# Shaping a minibinder against urease accessory protein UreE

The target is the urease accessory protein UreE from Helicobacter.

Target sequence: MIIERLVGNLRDLNPLDFSVDHVDLEWFETRKKIARFKTRQGKDIAIRLKDAPKLGLSQGDILFKEEKEIIAVNILDSEVIHIQAKSVAEVAKICYEIGNRHAALYYGESQFEFKTPFEKPTLALLEKLGVQNRVLSSKLDSKERLTVSMPHSEPNFKVSLASDFKVVVK

Starting binder sequence: GTAYIYDLKTGKYVFKARLLMEDEDPEYTGTRSYLLLFETKEDAEKAVNFLRNKKNVEAEIIEETPNGYEVFVEQR

Predicted starting complex, target first:
């Protein structure tokens, strides 16, 4: 099954009208434009999204919809640092420091609350800044992700071990 | 455009395909994905077998079309 576009979201319909199957994604898999997944019901699907959402696939995004059948995205819970800022100055510091590290950042549930994937260096940074935080299992939904207007890439420092072959486009 | 698979260990071009799509993982993991079109099933299968023998590579024929055989490649 090949998926070339999204066809809606579960929030906009009554799921009791449908047999709903899911693709379970990690938060870091949601921005892939080309991927293969197996659904919970064991269906093999491939996505090729030319017009992929800029923030990535969001919780409940519908990949496939027929008369009574849906395949939708579920973003798996992961270990997440929840960050509570106490002032605009603290918000600015958090966003600046996390952005400088190229880490993902999400809006939280409350004013001045943020979420970022758990990483030991990130936690250590927040502790050094004296910023209120806690680590718990939660969902990083793409619709809540802060955007970056201009990509900042340093590919020479992120070299993969998969250098056995190369795709050359002419 | 035209895509060539170049084997870095032998220094040779080993397969020719049409590049339909490519994507680099925006999460900076180094993962790259390709969608390649081969004119024949034989060429697609040979390419898949070659690629599956490489470290951290997944490859599969995902669709047969009138224009050829679409192969998904993920290189991590």
């Amino acid at each position: 099954m090949i998926i070339e576009r999204l066809v809606g979201n579960l929030r906009d319909l009554n799921p009791l009208d449908f047999s709903v199957d899911h693709v379970d994604l990690e938060w870091f898999e949601t921005r892939k434009k080309i991927a293969r997944f197996k659904t919970r019901q064991g269906k093999d699907i491939a996505i090729r999204l030319k017009d992929a959402p800029k923030l990535g696939l969001s919780q409940g995004d519908i990949l496939f919809k027929e008369e009574k059948e849906i395949i939708a995205v579920n973003i798996l819970d992961s270990e997440v640092i929840h960050i509570q800022a106490k002032s605009v100055a603290e918000v600015a510091k958090i966003c600046y420091e996390i952005g400088n590290r190229h880490a993902a950042l999400y809006y939280g549930e409350s004013q001045f609350e943020f979420k970022t994937p758990f990483e030991k260096p990130t936690l250590a940074l927040l502790e050094k800044l004296g910023v209120q935080n806690r680590v718990l299992s939660s969902k990083l939904d793409s619709k809540e992700r802060l955007t970056v207007s201009m990509p900042h890439s340093e590919p020479n420092f992120k070299v993969s071990l998969a250098s056995d072959f190369k795709v050359v486009v002419k | 455009g035209t895509a060539y698979i170049y084997d870095l260990k032998t220094g040779k071009y080993v397969f020719k395909a049409r590049l339909l799509m490519e994507d680099e993982d925006p999460e900076y993991t180094g993962t790259r994905s390709y969608l390649l079109l081969f004119e024949t099933k034989e060429d697609a299968e040979k390419a898949v077998n070659f690629l599956r023998n490489k470290k951290n590579v997944e490859a599969e024929i995902i669709e047969e079309t009138p224009n050829g055989y679409e192969v998904f490649v993920e290189q991590r």

All structures and binding outcomes here are computer predictions, not laboratory measurements.

## The contact with target K33 and I34

The starting design is the current lead. What happens when D23L replaces an aspartate with leucine in the binder's second strand?

Prediction: The candidate ranks worse and is set aside. Binder D23 hydrogen bonds to the backbone of target K33 and rests against K33 and I34. Leucine's side chain cannot form that bond, which may explain the loss, but the mutant complex is too uncertain for its contacts to be read.

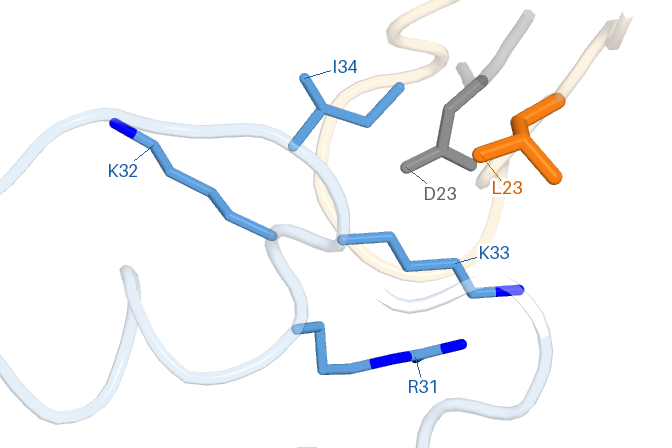
D23L beside target R31, K32, K33 and I34, with the old side chain in gray, the new one in orange and target residues in blue. These views use one predicted model apiece and draw its polar contacts as dashes; some don't hold up in repeat predictions, and the text doesn't count them.

## The target's arginines and aromatic residues

How does the binder respond to I62E, which puts a negative charge in place of a hydrophobic side chain on its fourth strand?

Prediction: Predicted affinity rises sharply, and this candidate becomes the current lead. Binder I62 lies against target I2, whereas E62 lies against target R36 and forms salt bridges with R36 and R48. The neighboring binder residue, E63, gives up its packing with I2 and its bridge to R48. A carboxylate that reaches both arginines appears to be worth much more than the contacts it displaces.

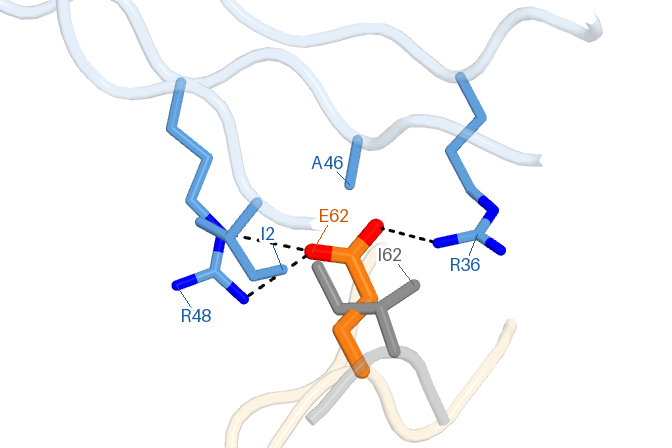
I62E with target I2, R36, A46 and R48.

What does K54Y do, exchanging lysine for tyrosine in the loop after the binder's helix?

Prediction: The ranking is essentially unchanged, so the current lead keeps K54. Either side chain sits against target D164 and F165, and tyrosine adds a hydrogen bond to the D164 backbone. Elsewhere, binder Y6 takes over from Y13 in packing against target V168. An extra hydrogen bond in a model does not guarantee a better prediction.

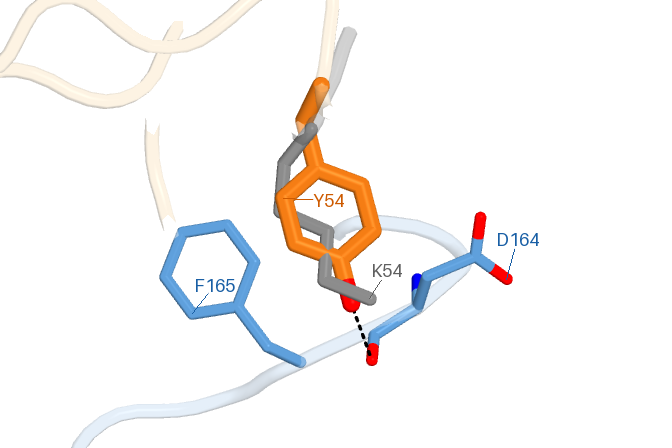
K54Y next to target D164 and F165.

Binder E27 sits in the loop between the second and third strands. What follows from E27N, which makes it shorter and neutral?

Prediction: The calculation disfavors the mutation, and E27 stays. The glutamate touches target F28 and forms salt bridges with target R31 and R145. Asparagine still touches F28 and hydrogen bonds to its backbone and to R145, but the salt bridges are gone. Neutral hydrogen bonds seem an incomplete substitute for charge pairing at this basic patch.

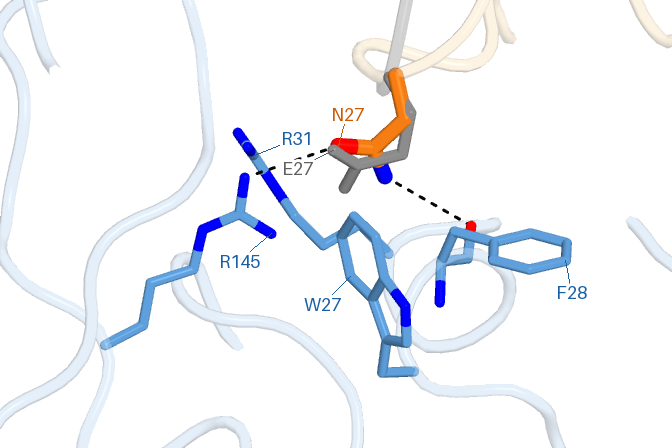
E27N among target W27, F28, R31 and R145.

What if E62R reverses the charge at position 62 on the binder's fourth strand?

Prediction: This candidate ranks far worse and is dropped. The modelling gives it no reliable placement on the target, so its contacts are unknown. A reasonable inference is that arginine both removes the glutamate's salt bridges to target R36 and R48 and brings a repelling positive charge toward them.

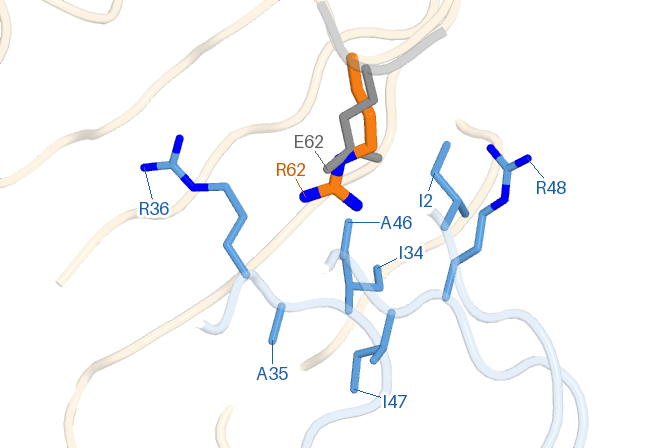
E62R with nearby target residues, including I2, R36, A46 and R48.

How does an uncharged, hydrophobic side chain fare at the same binder position, with E62L?

Prediction: Predicted affinity falls, and the current lead retains E62. Leucine settles against target R36 and A46 but cannot form salt bridges. Binder E63 regains its contact with target I2 and its bridge to R48, evidently without making up the difference. Filling the space seems to matter less than pairing with the arginines from position 62.

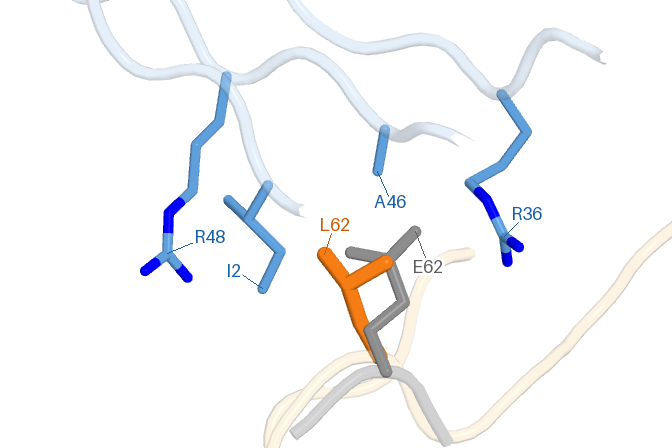
E62L alongside target I2, R36, A46 and R48.

## Acidic side chains on the binder's strands

What is the effect of E22L, which trades glutamate for leucine in the binder's second strand?

Prediction: The candidate ranks about level with the current lead and is not adopted. Binder E22 forms a salt bridge with target K158, while L22 only grazes target K33 and I34. Binder R32 no longer sits near the like charge of K158, binder D23 gains contacts with target K32 and the I34 backbone, and binder E63 meets target I2. These shifts may offset the lost bridge.

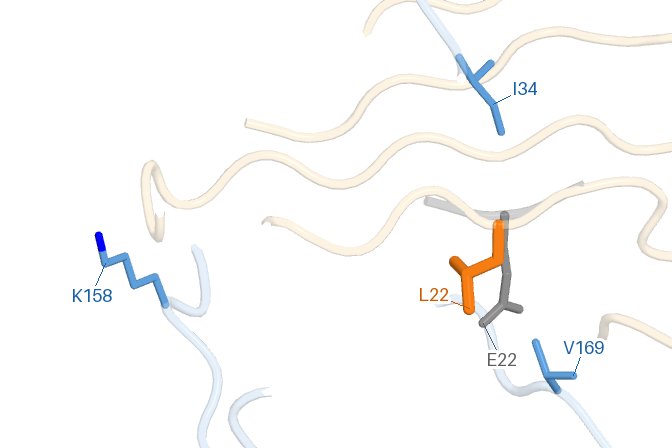
E22L shown with target I34, K158 and V169.

E62D keeps the negative charge on the binder's fourth strand and shortens the side chain by a methylene group. How does it compare?

Prediction: It ranks worse, so glutamate remains. Aspartate still lies against target R36 and bridges to R36 and R48, and binder E63 picks up a contact with target I2. The contacts alone do not explain the decline. Possibly the shorter side chain meets the arginines with poorer geometry.

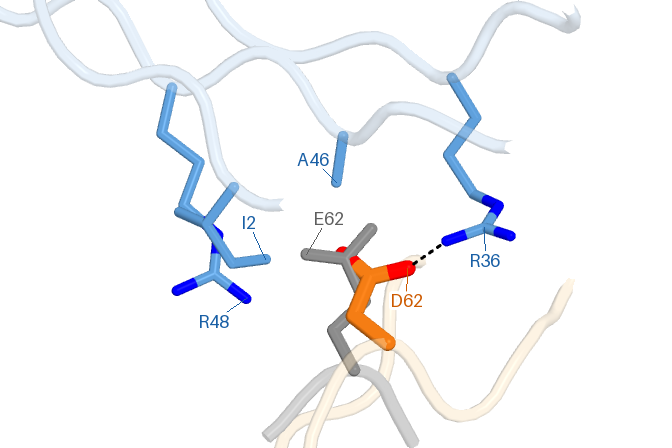
E62D near target I2, R36, A46 and R48.

What happens when E63G removes the neighboring side chain on that binder strand?

Prediction: Predicted affinity holds roughly steady, and the current lead keeps E63. This glutamate only brushes target I2 and R48, and glycine makes no lasting contact with the target. With E62 in place, the side chain at binder position 63 appears to contribute little.

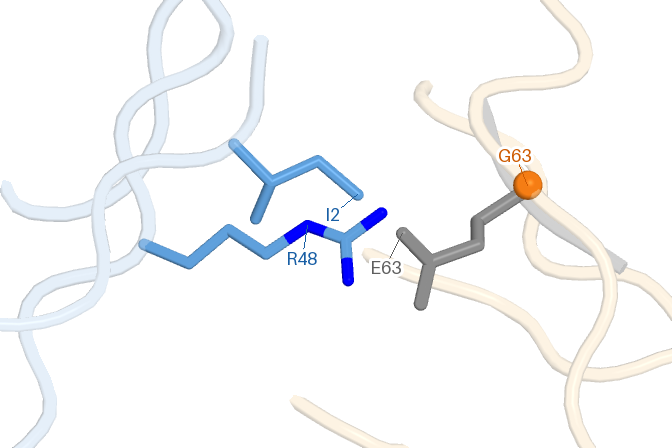
E63G beside target I2 and R48.

## Around target F165

What does L51V do, placing a smaller, beta-branched side chain in the binder's helix?

Prediction: The calculation favors it, and V51 joins E62 in the current lead. Leucine and valine both pack against target F165, so the contact differences lie elsewhere. Binder Q75 gains a hydrogen bond to the F165 backbone, binder M21 gains contacts with target K33 and L49, and binder R32 is no longer close to target K158. The smaller residue may let the partners settle together more comfortably.

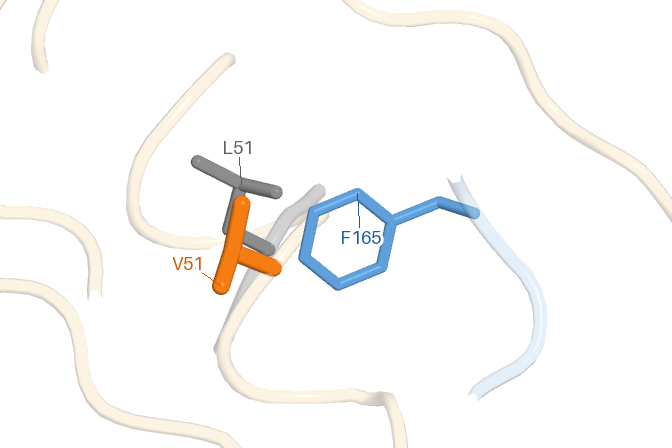
L51V and target F165.

With valine now at binder position 51, how does the loop mutation K54Y fare?

Prediction: It is predicted to improve binding and is carried forward into the current lead. Tyrosine contacts target D164 and F165 just as lysine does, so no new partner accounts for the gain. Only L51V separates this candidate from the earlier K54Y candidate, which suggests that the positions are coupled. Perhaps valine leaves room for the tyrosine ring to fit better against F165.

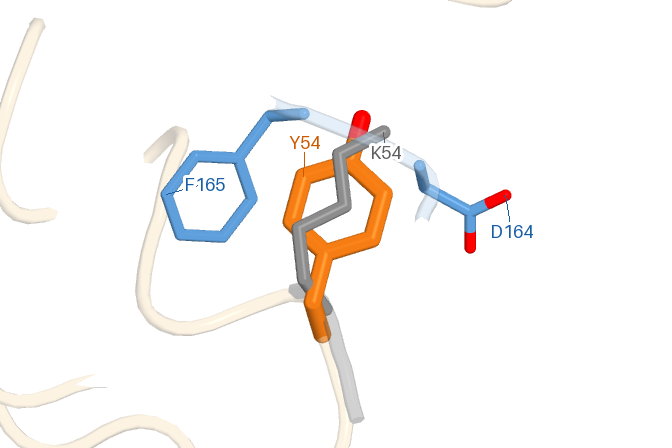
K54Y with target D164 and F165.

## Around target R36 and R48

What comes of E70S, which swaps glutamate for a small polar residue on the binder's fifth strand?

Prediction: The mutation is predicted to impair binding and is not kept. The salt bridge from binder E70 to target R48 becomes a hydrogen bond from serine. Binder E63 bridges to R48 and touches target I2, but apparently does not compensate. R48 seems to prefer a charged partner at binder position 70, even with E62 present.

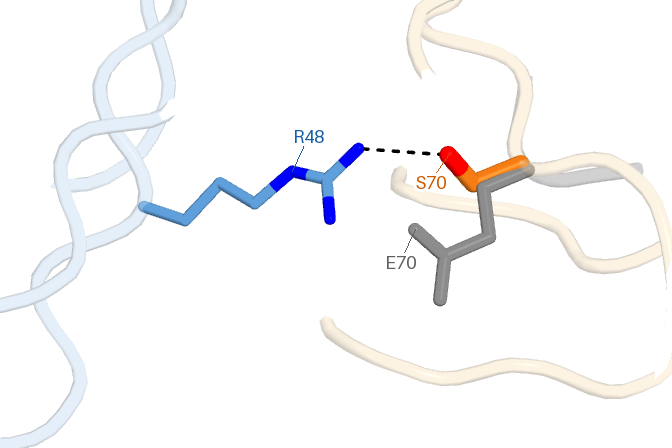
E70S next to target R48.

Now that the current lead carries V51 and Y54, what does E62D do on its fourth strand?

Prediction: Predicted affinity falls steeply, and E62 stays. Here the glutamate packs against target R36 and A46 while bridging to R36 and R48. Aspartate preserves the salt bridges but loses the packing. This supports the idea that glutamate's length matters along with its charge.

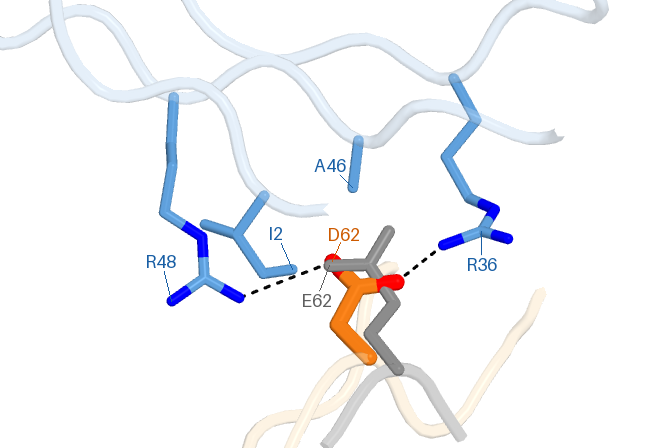
E62D among target I2, R36, A46 and R48.

And what of E62I, which returns this binder position to its starting residue?

Prediction: The calculation strongly disfavors it, leaving the current lead unchanged. Isoleucine makes only glancing contact with target I2, R36 and A46, and the glutamate's salt bridges disappear. Binder E60 gains a bridge to R36 and binder I5 a contact with target F165, yet these do not rescue the candidate. V51 and Y54 evidently do not make E62 dispensable.

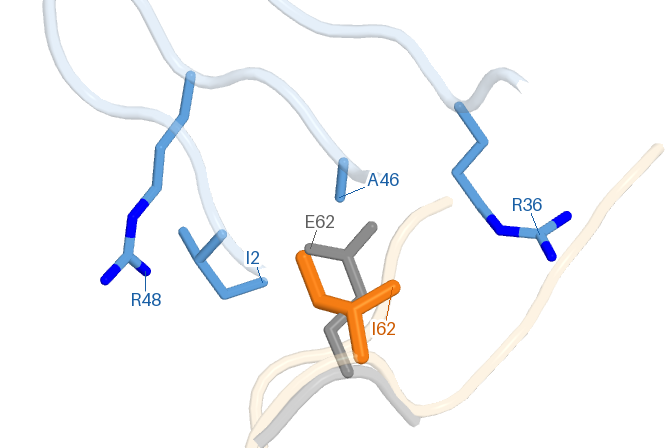
E62I with target I2, R36, A46 and R48.

## The binder loop beside target D164 and F165

How does Y54M, replacing the aromatic ring in this loop with a flexible hydrophobic chain, affect the design?

Prediction: The candidate ranks worse, and Y54 is retained. Methionine still touches target D164 and F165, and binder I5 and V73 also come into contact with F165. The contacts offer no clear cause, though a broad, rigid ring may suit this surface better when V51 is present.

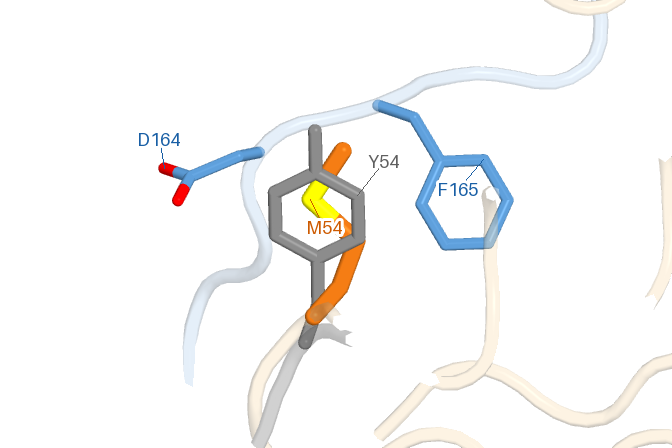
Y54M beside target D164 and F165.

## What UreE wants from a binder

The best design overall carries L51V/K54Y/I62E. It ranks far better than the starting design, and its interface is modelled with confidence.

Final binder sequence: GTAYIYDLKTGKYVFKARLLMEDEDPEYTGTRSYLLLFETKEDAEKAVNFVRNYKNVEAEIEEETPNGYEVFVEQR

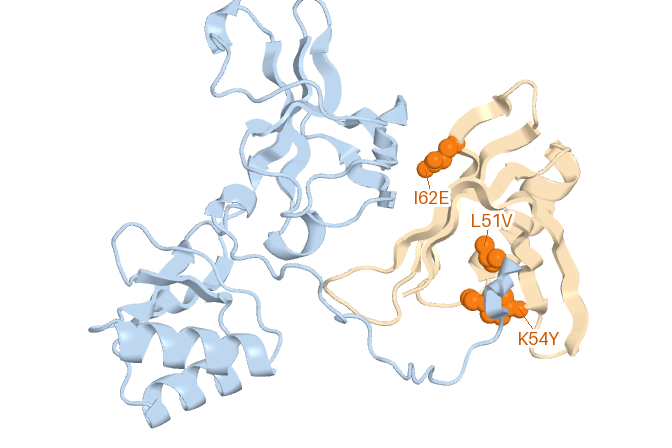
The whole final complex, with the target in pale blue, the binder in pale orange and the side chains of L51V/K54Y/I62E as orange spheres.

Above all, the predictions favor glutamate at binder position 62, where it pairs with target R36 and R48 and packs against R36 and A46. They also favor keeping binder E70 opposite target R48, binder E27 opposite target R31 and R145, and binder D23 at the backbone of target K33. Around target F165, they prefer a compact valine at binder position 51 together with tyrosine at 54, which brings no clear benefit alongside L51.

In the model, the binder's first strand and the adjoining L8 form backbone hydrogen bonds with target D164, K166, V168 and K170, while binder F72 covers target I34, A35 and R36. No candidate mutates these binder residues, so their importance is inferred from structure alone. Binder positions 22 and 63 each tolerate the substitution tried.

The predictions argue against a positive, hydrophobic or shorter side chain at binder position 62, against the neutral replacements tried at 23, 27 and 70, and against trading Y54 for methionine.